# Tuning a minibinder for single-stranded DNA-binding protein

The target is single-stranded DNA-binding protein, which coats and protects exposed DNA during replication and repair. The site of interest is a short helix and a nearby strand on its folded domain, which is followed in the chain by a long, glycine-rich tail.

Target sequence: MAGSVNKVILIGNLGRDPEVRSFTNGGKVCNLRIATSETWRDKSTGERREKTEWHSVAIFSEGLVRVAEQYLRKGSKVYIEGQLETRKWQDQNGQDRYSTEVVLRGFNSTLTMLDGRGEGGGGGFDDRSGGGTSSGGGGDRFASGPSQDIDDEIPF

The starting design, an 80-residue helical minibinder: HYKKKYKNISFDEFKKTSDFKEILKIIEKDLGKNAEKMIMDVFYEEDEEYLFPAYQLLPGKESRKAFLKLKNIVTAIKRQ

Modelled complex:
């Protein structure tokens, strides 16, 4: 059988400030809540419809945790590459529960900030014009994303 | 993690250089007000586990190249 793929890509906005917690073994996790939105037109009514999905993201790499804590806040727009992980836990009644998160761990994860451009500077484009876009608007941003144009000579 | 510091140039002195001004102008396009903070963090940072995530935070190719120029400058300063 060919190898498997476990890869999730999100572009969305933080619904709250990053939340950092420390484990007893000295490790840290940073939790993000990320909103993505989809809009469409309802064929029966002609009205615009919008659906927002909320994603739980967990960051375990120490460097990524540090960057997330320093630069991200509620409302920040980000590009994320991670993978799905499902963990099992027991609720107060002793029943098994399962939670699925997008996890940023190791070399295969990416976190890129998308909303710092032009802040306070006014920029050459009308990013504040009455475009009225939902938070999930905009086309594919891989041209501005981290992976497509990364130079092979990265020194790390 | 300890930083090994040389007293030949401070960040305040680096801020007066044309290299700093050029790098700041490029990175500001992507990070706005946070650009100078990132440049200062890189100037003093010795932990490469931080440097790569900080590099990846930048969305633009020009900002990433400016980050690499900054890292090379800092490396040269510290080897004096």
């Amino acid at each position: 059988m060919a190898g498997s793929v476990n890869k999730v890509i999100l572009i969305g906005n933080l619904g709250r400030d990053p939340e950092v917690r420390s484990f007893t073994n000295g490790g840290k996790v940073c939790n993000l809540r990320i909103a993505t939105s989809e809009t469409w037109r309802d064929k029966s009514t002609g009205e615009r419809r919008e659906k927002t999905e909320w994603h739980s993201v967990a960051i375990f790499s120490e460097g990524l945790v540090r960057v997330a804590e320093q630069y991200l806040r509620k409302g920040s727009k980000v590009y994320i590459e991670g993978q799905l992980e499902t963990r099992k836990w027991q609720d107060q009644n002793g029943q098994d529960r399962y939670s699925t998160e997008v996890v940023l761990r190791g070399f295969n994860s990416t976190l890129t900030m998308l909303d710092g451009r032009g802040e306070g500077g006014g920029g050459g484009f009308d990013d504040r014009s009455g475009g009225g876009t939902s938070s999930g608007g905009g086309g594919d941003r891989f041209a501005s994303g981290p992976s497509q144009d990364i130079d092979d000579e990265i020194p790390f | 993690h300890y930083k090994k510091k040389y007293k030949n140039i401070s960040f305040d002195e680096f801020k007066k250089t044309s290299d700093f001004k050029e790098i700041l102008k490029i990175i500001e396009k992507d990070l706005g007000k946070n650009a100078e903070k990132m440049i200062m963090d890189v100037f003093y940072e010795e932990d490469e586990e931080y440097l790569f995530p900080a590099y990846q935070l930048l969305p633009g190719k020009e900002s990433r190249k400016a980050f690499l120029k900054l890292k090379n400058i800092v490396t040269a300063i510290k080897r004096q």

The target's helix runs from about Glu62 to Tyr71, and its strand from Thr110 to Met113. The binder faces them with its fourth and fifth helices. Each variant makes one mutation in the working design, meaning the best binder so far. All structures and outcomes here are computed predictions, with no experimental confirmation.

## 1. Lysine 71 to phenylalanine

The binder's Lys71, in its sixth helix, rests against Phe156 at the tip of the target's tail. The predicted verdict on phenylalanine here is neutral for binding. The new ring finds no lasting partner, which suggests the original contact contributes little. The working design keeps lysine.

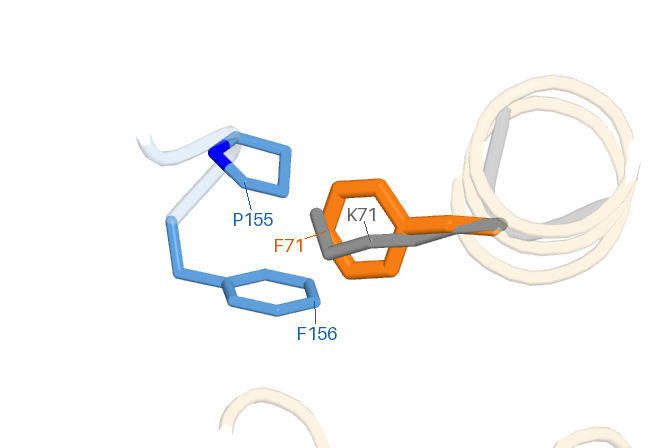
Lysine 71 to phenylalanine, with the old side chain in gray, the new one in orange, and target Pro155 and Phe156 in blue. In every panel, a dashed line is a polar contact in that particular model; the text goes by what most predictions agree on, which may be fewer bonds.

## 2. Glycine 60 to threonine

Gly60 lies in the loop after the binder's fifth helix and has no consistent contact with the target. Threonine is evaluated in its place, and the computed call is favorable. It makes no consistent contact either, so contacts do not explain the gain, though replacing a flexible glycine may steady the loop. Thr60 joins the working design.

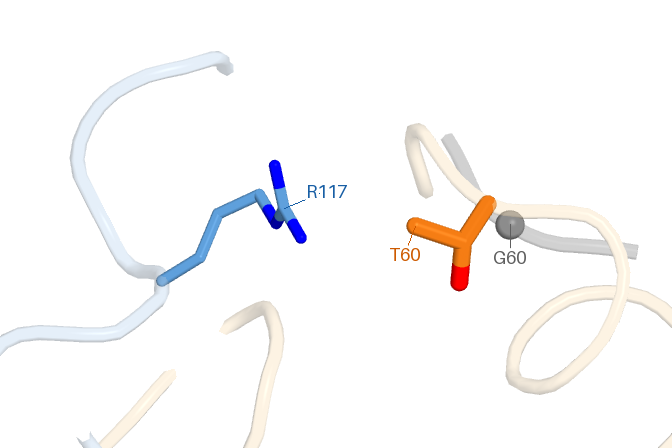
Glycine 60 to threonine, shown with target Arg117.

## 3. Methionine 38 to tryptophan

Met38, in the binder's fourth helix, lies against target Tyr71 and also forms a backbone hydrogen bond with it. The tryptophan form is predicted to grip the target far less tightly. It cannot be placed on the target with confidence, perhaps because the double ring is too bulky for the space. Methionine stays.

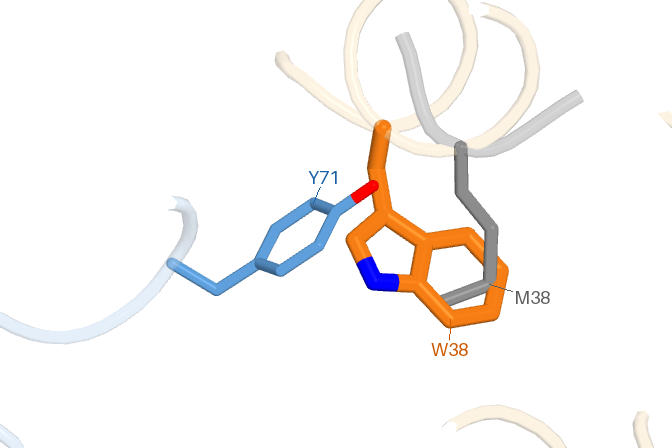
Methionine 38 to tryptophan beside target Tyr71, with the variant overlaid on the earlier design's pose.

## 4. Glutamate 28 to glutamine

Glu28, in the binder's third helix, has no regular partner on the target. If it becomes glutamine, predicted binding is comparable. The glutamine only grazes target Gly116, so the charge at this peripheral position seems to matter little. The mutation is not kept.

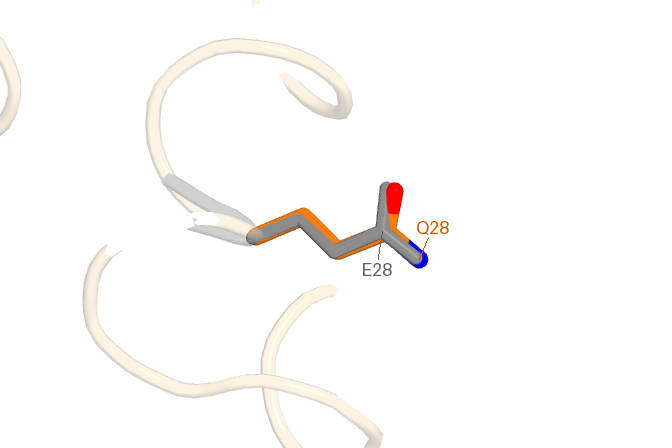
Glutamate 28 to glutamine, with the old binder overlaid on the new pose and no target residue near enough to draw.

## 5. Asparagine 34 to arginine

Asn34, in the binder's fourth helix, leans on target Tyr71. With arginine in its place, the modelled complex weakens.

Arginine still touches Tyr71 and adds a hydrogen bond to its backbone, but the binder shifts. The salt bridge to target Arg66 passes from binder Glu45 to Asp47, while binder Pro53 and Gln56 reach target Val67 and Thr110, respectively. Accommodating the long side chain may cost more than these contacts return. Asparagine remains.

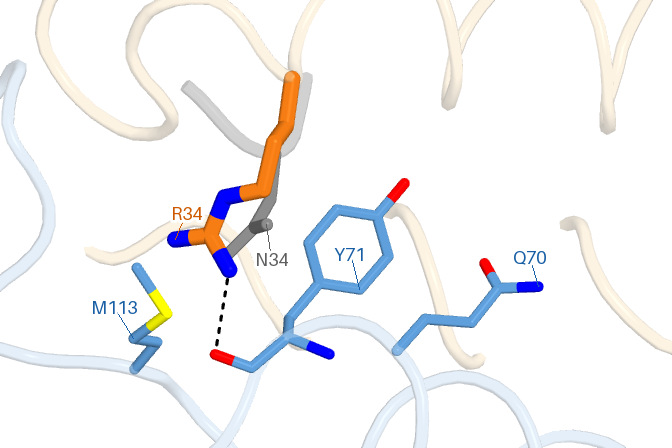
Asparagine 34 to arginine, with target Gln70, Tyr71 and Met113.

## 6. Proline 53 to alanine

Pro53 sits within the binder's fifth helix, against target Gly63 and Leu64. The predicted verdict on alanine is stabilizing for binding.

Alanine keeps both neighbors and adds target Val67 as the pose adjusts. Binder Asp47 gains a salt bridge to target Arg66, binder Leu57 trades target Val67 for Leu111, and binder Phe67 meets target Phe156. Alanine suits a helix better than proline does, and its small methyl group probably lets the two helices fit closely. Ala53 is carried forward.

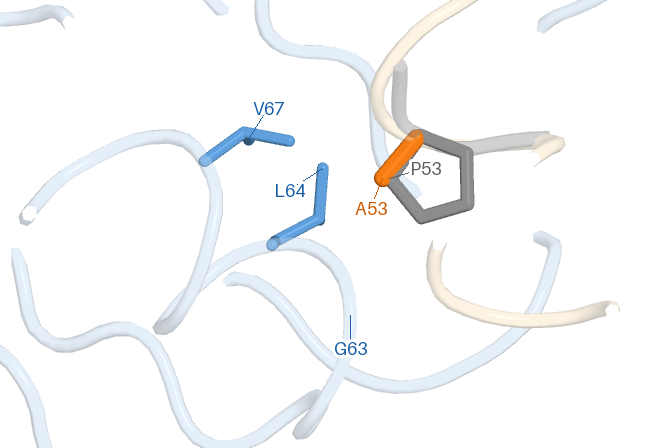
Proline 53 to alanine near target Gly63, Leu64 and Val67, with the old binder overlaid on the new pose.

## 7. Phenylalanine 52 to methionine

In the working design, Phe52 of the fifth helix touches Phe142 in the target's tail. The methionine form is expected to hold the target about as tightly. Methionine has no persistent contact, and a shift in pose separates binder Lys37 from target Gln70. The tail is probably mobile, which would make a contact with it cheap to lose. Phenylalanine stays.

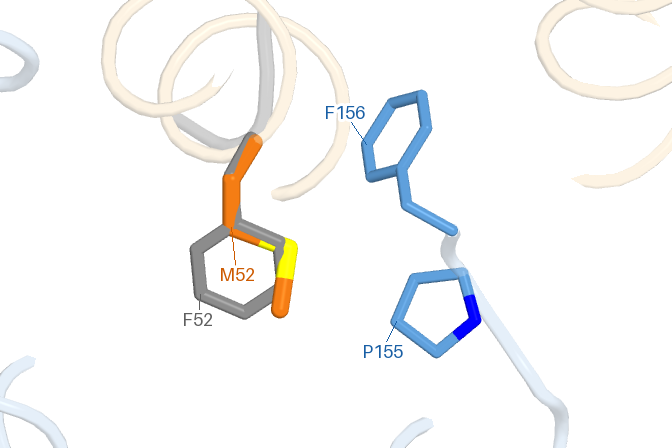
Phenylalanine 52 to methionine, with target Pro155 and Phe156 and the old binder overlaid on the new pose.

## 8. Proline 59 to valine

Pro59, in the loop after the binder's fifth helix, only brushes target Thr112, Met113 and Leu114. If it becomes valine, binding is predicted to be much poorer. No reliable arrangement of the complex emerges. Such light contacts hardly explain the loss, but proline's ring restricts the backbone and may hold the loop in a shape that suits the target's strand. Proline is retained.

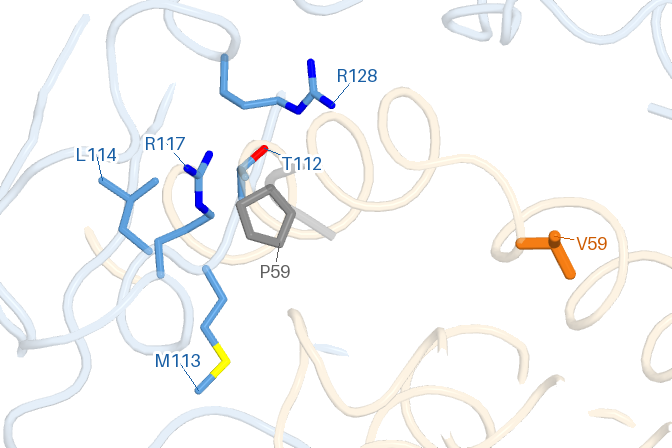
Proline 59 to valine, overlaid on the earlier design's pose, with target Thr112, Met113, Leu114, Arg117 and Arg128.

## 9. Phenylalanine 52 to glutamate

This mutation puts a negative charge where binder Phe52 meets target Phe142. The modelled complex stays about as strong as before. Glutamate touches Phe142 and forms a salt bridge with target Arg141, while the pose shifts and binder Lys37 and Phe67 lose target Gln70 and Phe156, respectively. With aromatic, flexible and charged side chains faring alike, this position appears tolerant. The working design is unchanged.

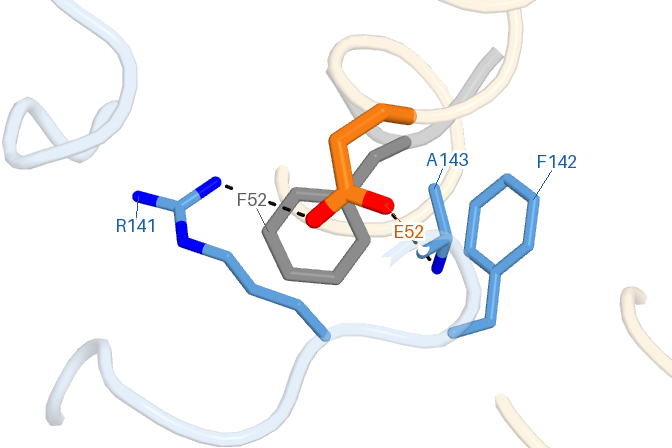
Phenylalanine 52 to glutamate, with target Arg141, Phe142 and Ala143.

## 10. Methionine 38 to phenylalanine

Binder Met38 still lies against target Tyr71. Owing to its mutation to phenylalanine, the predicted complex strengthens.

The new ring meets the same tyrosine, and the binder settles differently, with its Lys37 and Phe67 letting go of target Gln70 and Phe156. A single flat ring plausibly offers the tyrosine a broader, more rigid surface than methionine does, without tryptophan's bulk. Phe38 enters the working design.

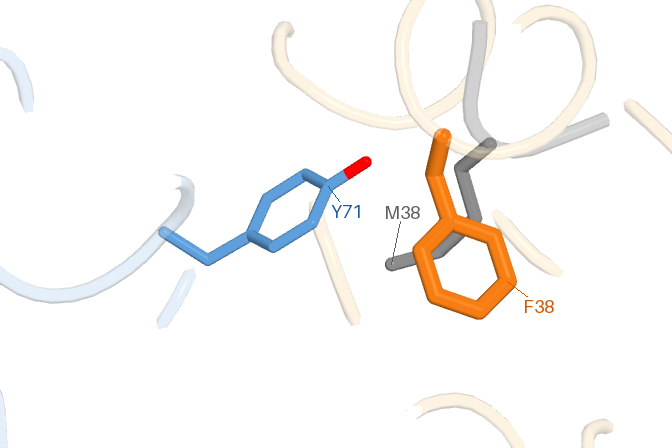
Methionine 38 to phenylalanine beside target Tyr71.

## 11. Tyrosine 50 to leucine

Tyr50, in the binder's fifth helix, stretches across target Arg66, Val67 and Gln70 and hydrogen bonds to that glutamine. Leucine is predicted to be strongly destabilizing for binding.

Of those partners it keeps only Arg66. The pose shifts, and a new backbone hydrogen bond between binder Asp30 and target Arg117 does not make up the difference. Tyrosine's reach, ring and hydroxyl may all contribute, but this variant removes them together. Tyrosine stays.

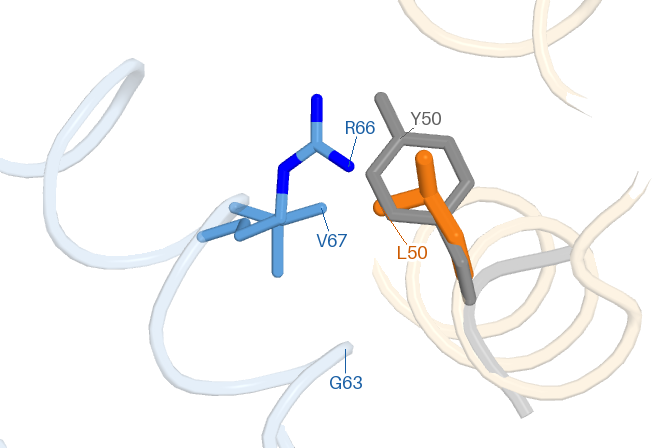
Tyrosine 50 to leucine near target Gly63, Arg66 and Val67, with the old binder overlaid on the new pose.

## 12. Glutamine 56 to leucine

Gln56, in the binder's fifth helix, makes a backbone hydrogen bond to target Thr112. When leucine is evaluated here, the computed call is neutral. The bond survives, presumably because it does not depend on the binder's side chain. Leucine is not adopted.

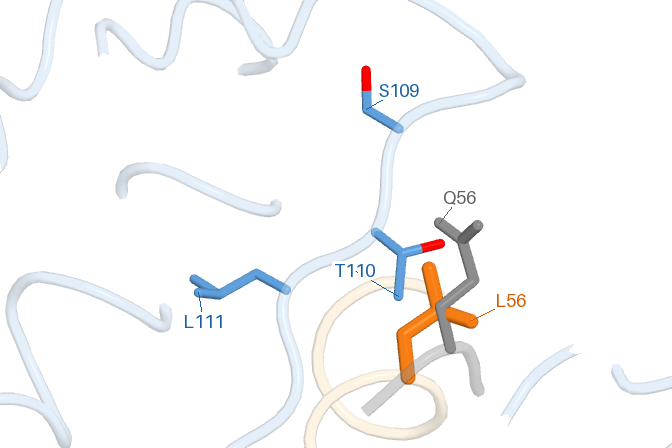
Glutamine 56 to leucine, with target Ser109, Thr110 and Leu111.

## 13. Glutamate 49 to arginine

Glu49, early in the binder's fifth helix, hydrogen bonds to target Ser61 and touches target Gly63 and the similarly charged Glu62. The arginine form is predicted to grip about as tightly. It makes a salt bridge with Glu62 but gives up the hydrogen bond and the close packing, so gain and loss may cancel. Glutamate remains.

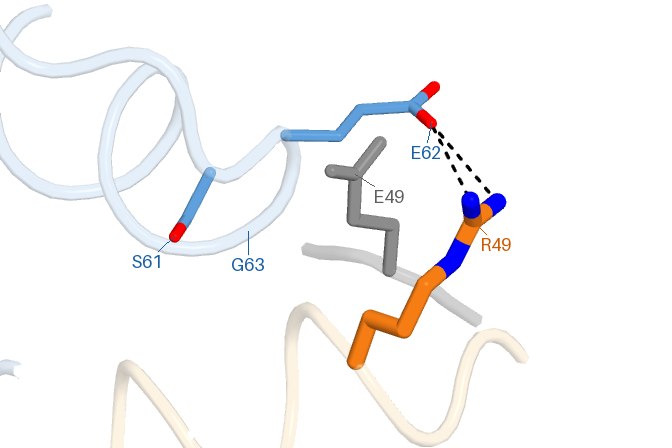
Glutamate 49 to arginine, with target Ser61, Glu62 and Gly63.

## 14. Phenylalanine 38 to aspartate

Binder Phe38 presents its ring to target Tyr71. If aspartate replaces it, binding is expected to be far poorer. The binder's placement becomes uncertain, so there are no new contacts to interpret. A short, charged side chain probably cannot cover the tyrosine and is costly to shield from water. The working design keeps phenylalanine.

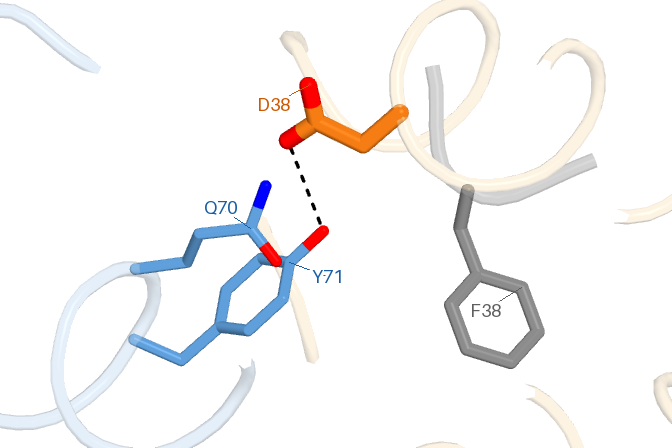
Phenylalanine 38 to aspartate, with target Gln70 and Tyr71.

## 15. Alanine 53 to asparagine

Binder Ala53 sits among target Gly63, Leu64 and Val67. With the mutation to asparagine, the modelled complex weakens. The same neighbors remain, but binder Asn34 loses touch with target Tyr71. A larger, polar side chain seems ill suited to this snug, nonpolar patch. Alanine stays.

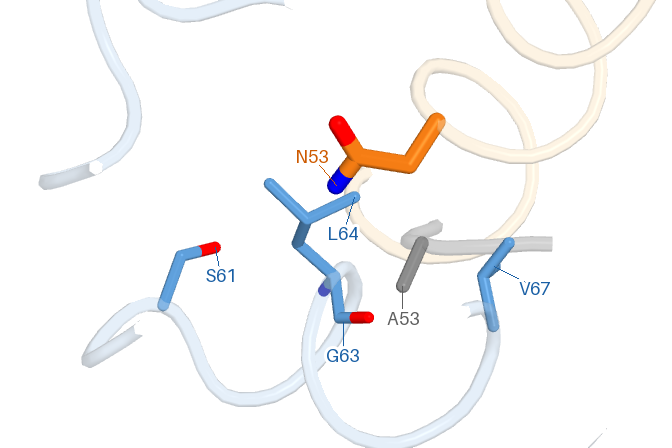
Alanine 53 to asparagine, with target Ser61, Gly63, Leu64 and Val67.

## 16. Alanine 53 to isoleucine

Here a branched, hydrophobic side chain replaces binder Ala53 against target Gly63, Leu64 and Val67. The predicted verdict is destabilizing for binding.

Isoleucine keeps those contacts, and binder Tyr50 and Pro59 gain others with target Gly63 and Met113, respectively. However, binder Asp47 loses its salt bridge to target Arg66, and binder Glu49 loses its hydrogen bond to target Ser61, along with its like-charge pairing with Glu62. Since polar and hydrophobic replacements both fall short, size is the likely limit. Alanine is kept.

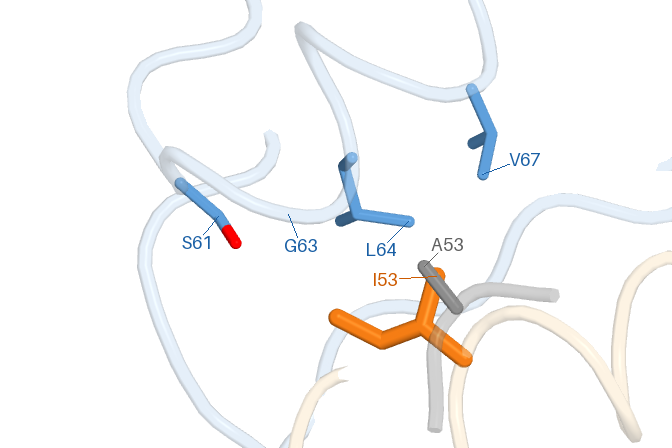
Alanine 53 to isoleucine, with target Ser61, Gly63, Leu64 and Val67.

## 17. Lysine 37 to glutamate

Lys37, in the binder's fourth helix, makes only glancing contact with target Gln70 and Tyr71. Glutamate is evaluated in its place, and the computed call is unfavorable. Both the new glutamate and binder Asp41 gain hydrogen bonds to target Gln70, which no longer nestles against binder Tyr50. The new bonds may draw the glutamine out of a more useful position. Lysine stays.

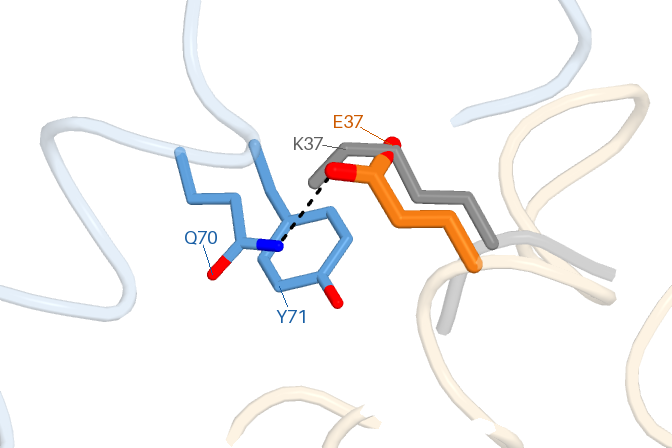
Lysine 37 to glutamate, with target Gln70 and Tyr71.

## The final design

The best design carries glycine 60 to threonine, proline 53 to alanine and methionine 38 to phenylalanine. It is predicted to bind far better than the starting design, and its interface is modelled with confidence.

Final sequence: HYKKKYKNISFDEFKKTSDFKEILKIIEKDLGKNAEKFIMDVFYEEDEEYLFAAYQLLPTKESRKAFLKLKNIVTAIKRQ

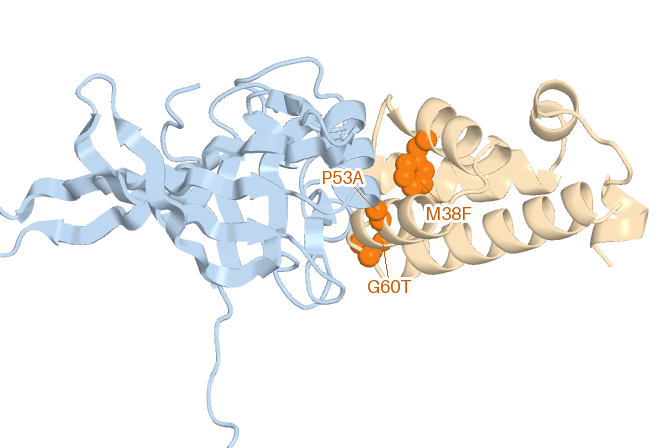
The whole final complex, with the target in pale blue, the binder in pale orange and the side chains that differ from the start as orange spheres.

## What this target wants from a binder

The predictions favor a closely fitted surface along the target's helix. At binder position 38, they prefer phenylalanine against target Tyr71 and strongly disfavor bulky tryptophan or charged aspartate. At position 50, they favor a tyrosine spanning target Arg66, Val67 and Gln70, a job leucine does poorly. At position 53, small alanine fits best against target Gly63, Leu64 and Val67.

Around this core, binder Glu45 and Asp47 form salt bridges with target Arg66, and binder Asp41 hydrogen bonds to target Tyr71. Binder Gln56 and Leu57 make backbone hydrogen bonds to target Thr112 and Met113, with the leucine also lying against Tyr71 and Met113. No variant isolates the value of these interactions. In the binder's adjoining loop, the predictions favor Pro59 and Thr60, possibly for their effect on its shape.

Mutations at binder positions 28, 49, 52, 56 and 71 make little predicted difference, and contacts with the target's tail seem to offer little. Arginine at binder position 34 and glutamate at 37 are best avoided: both add hydrogen bonds, yet both rearrange the contacts along the target's helix and weaken predicted binding.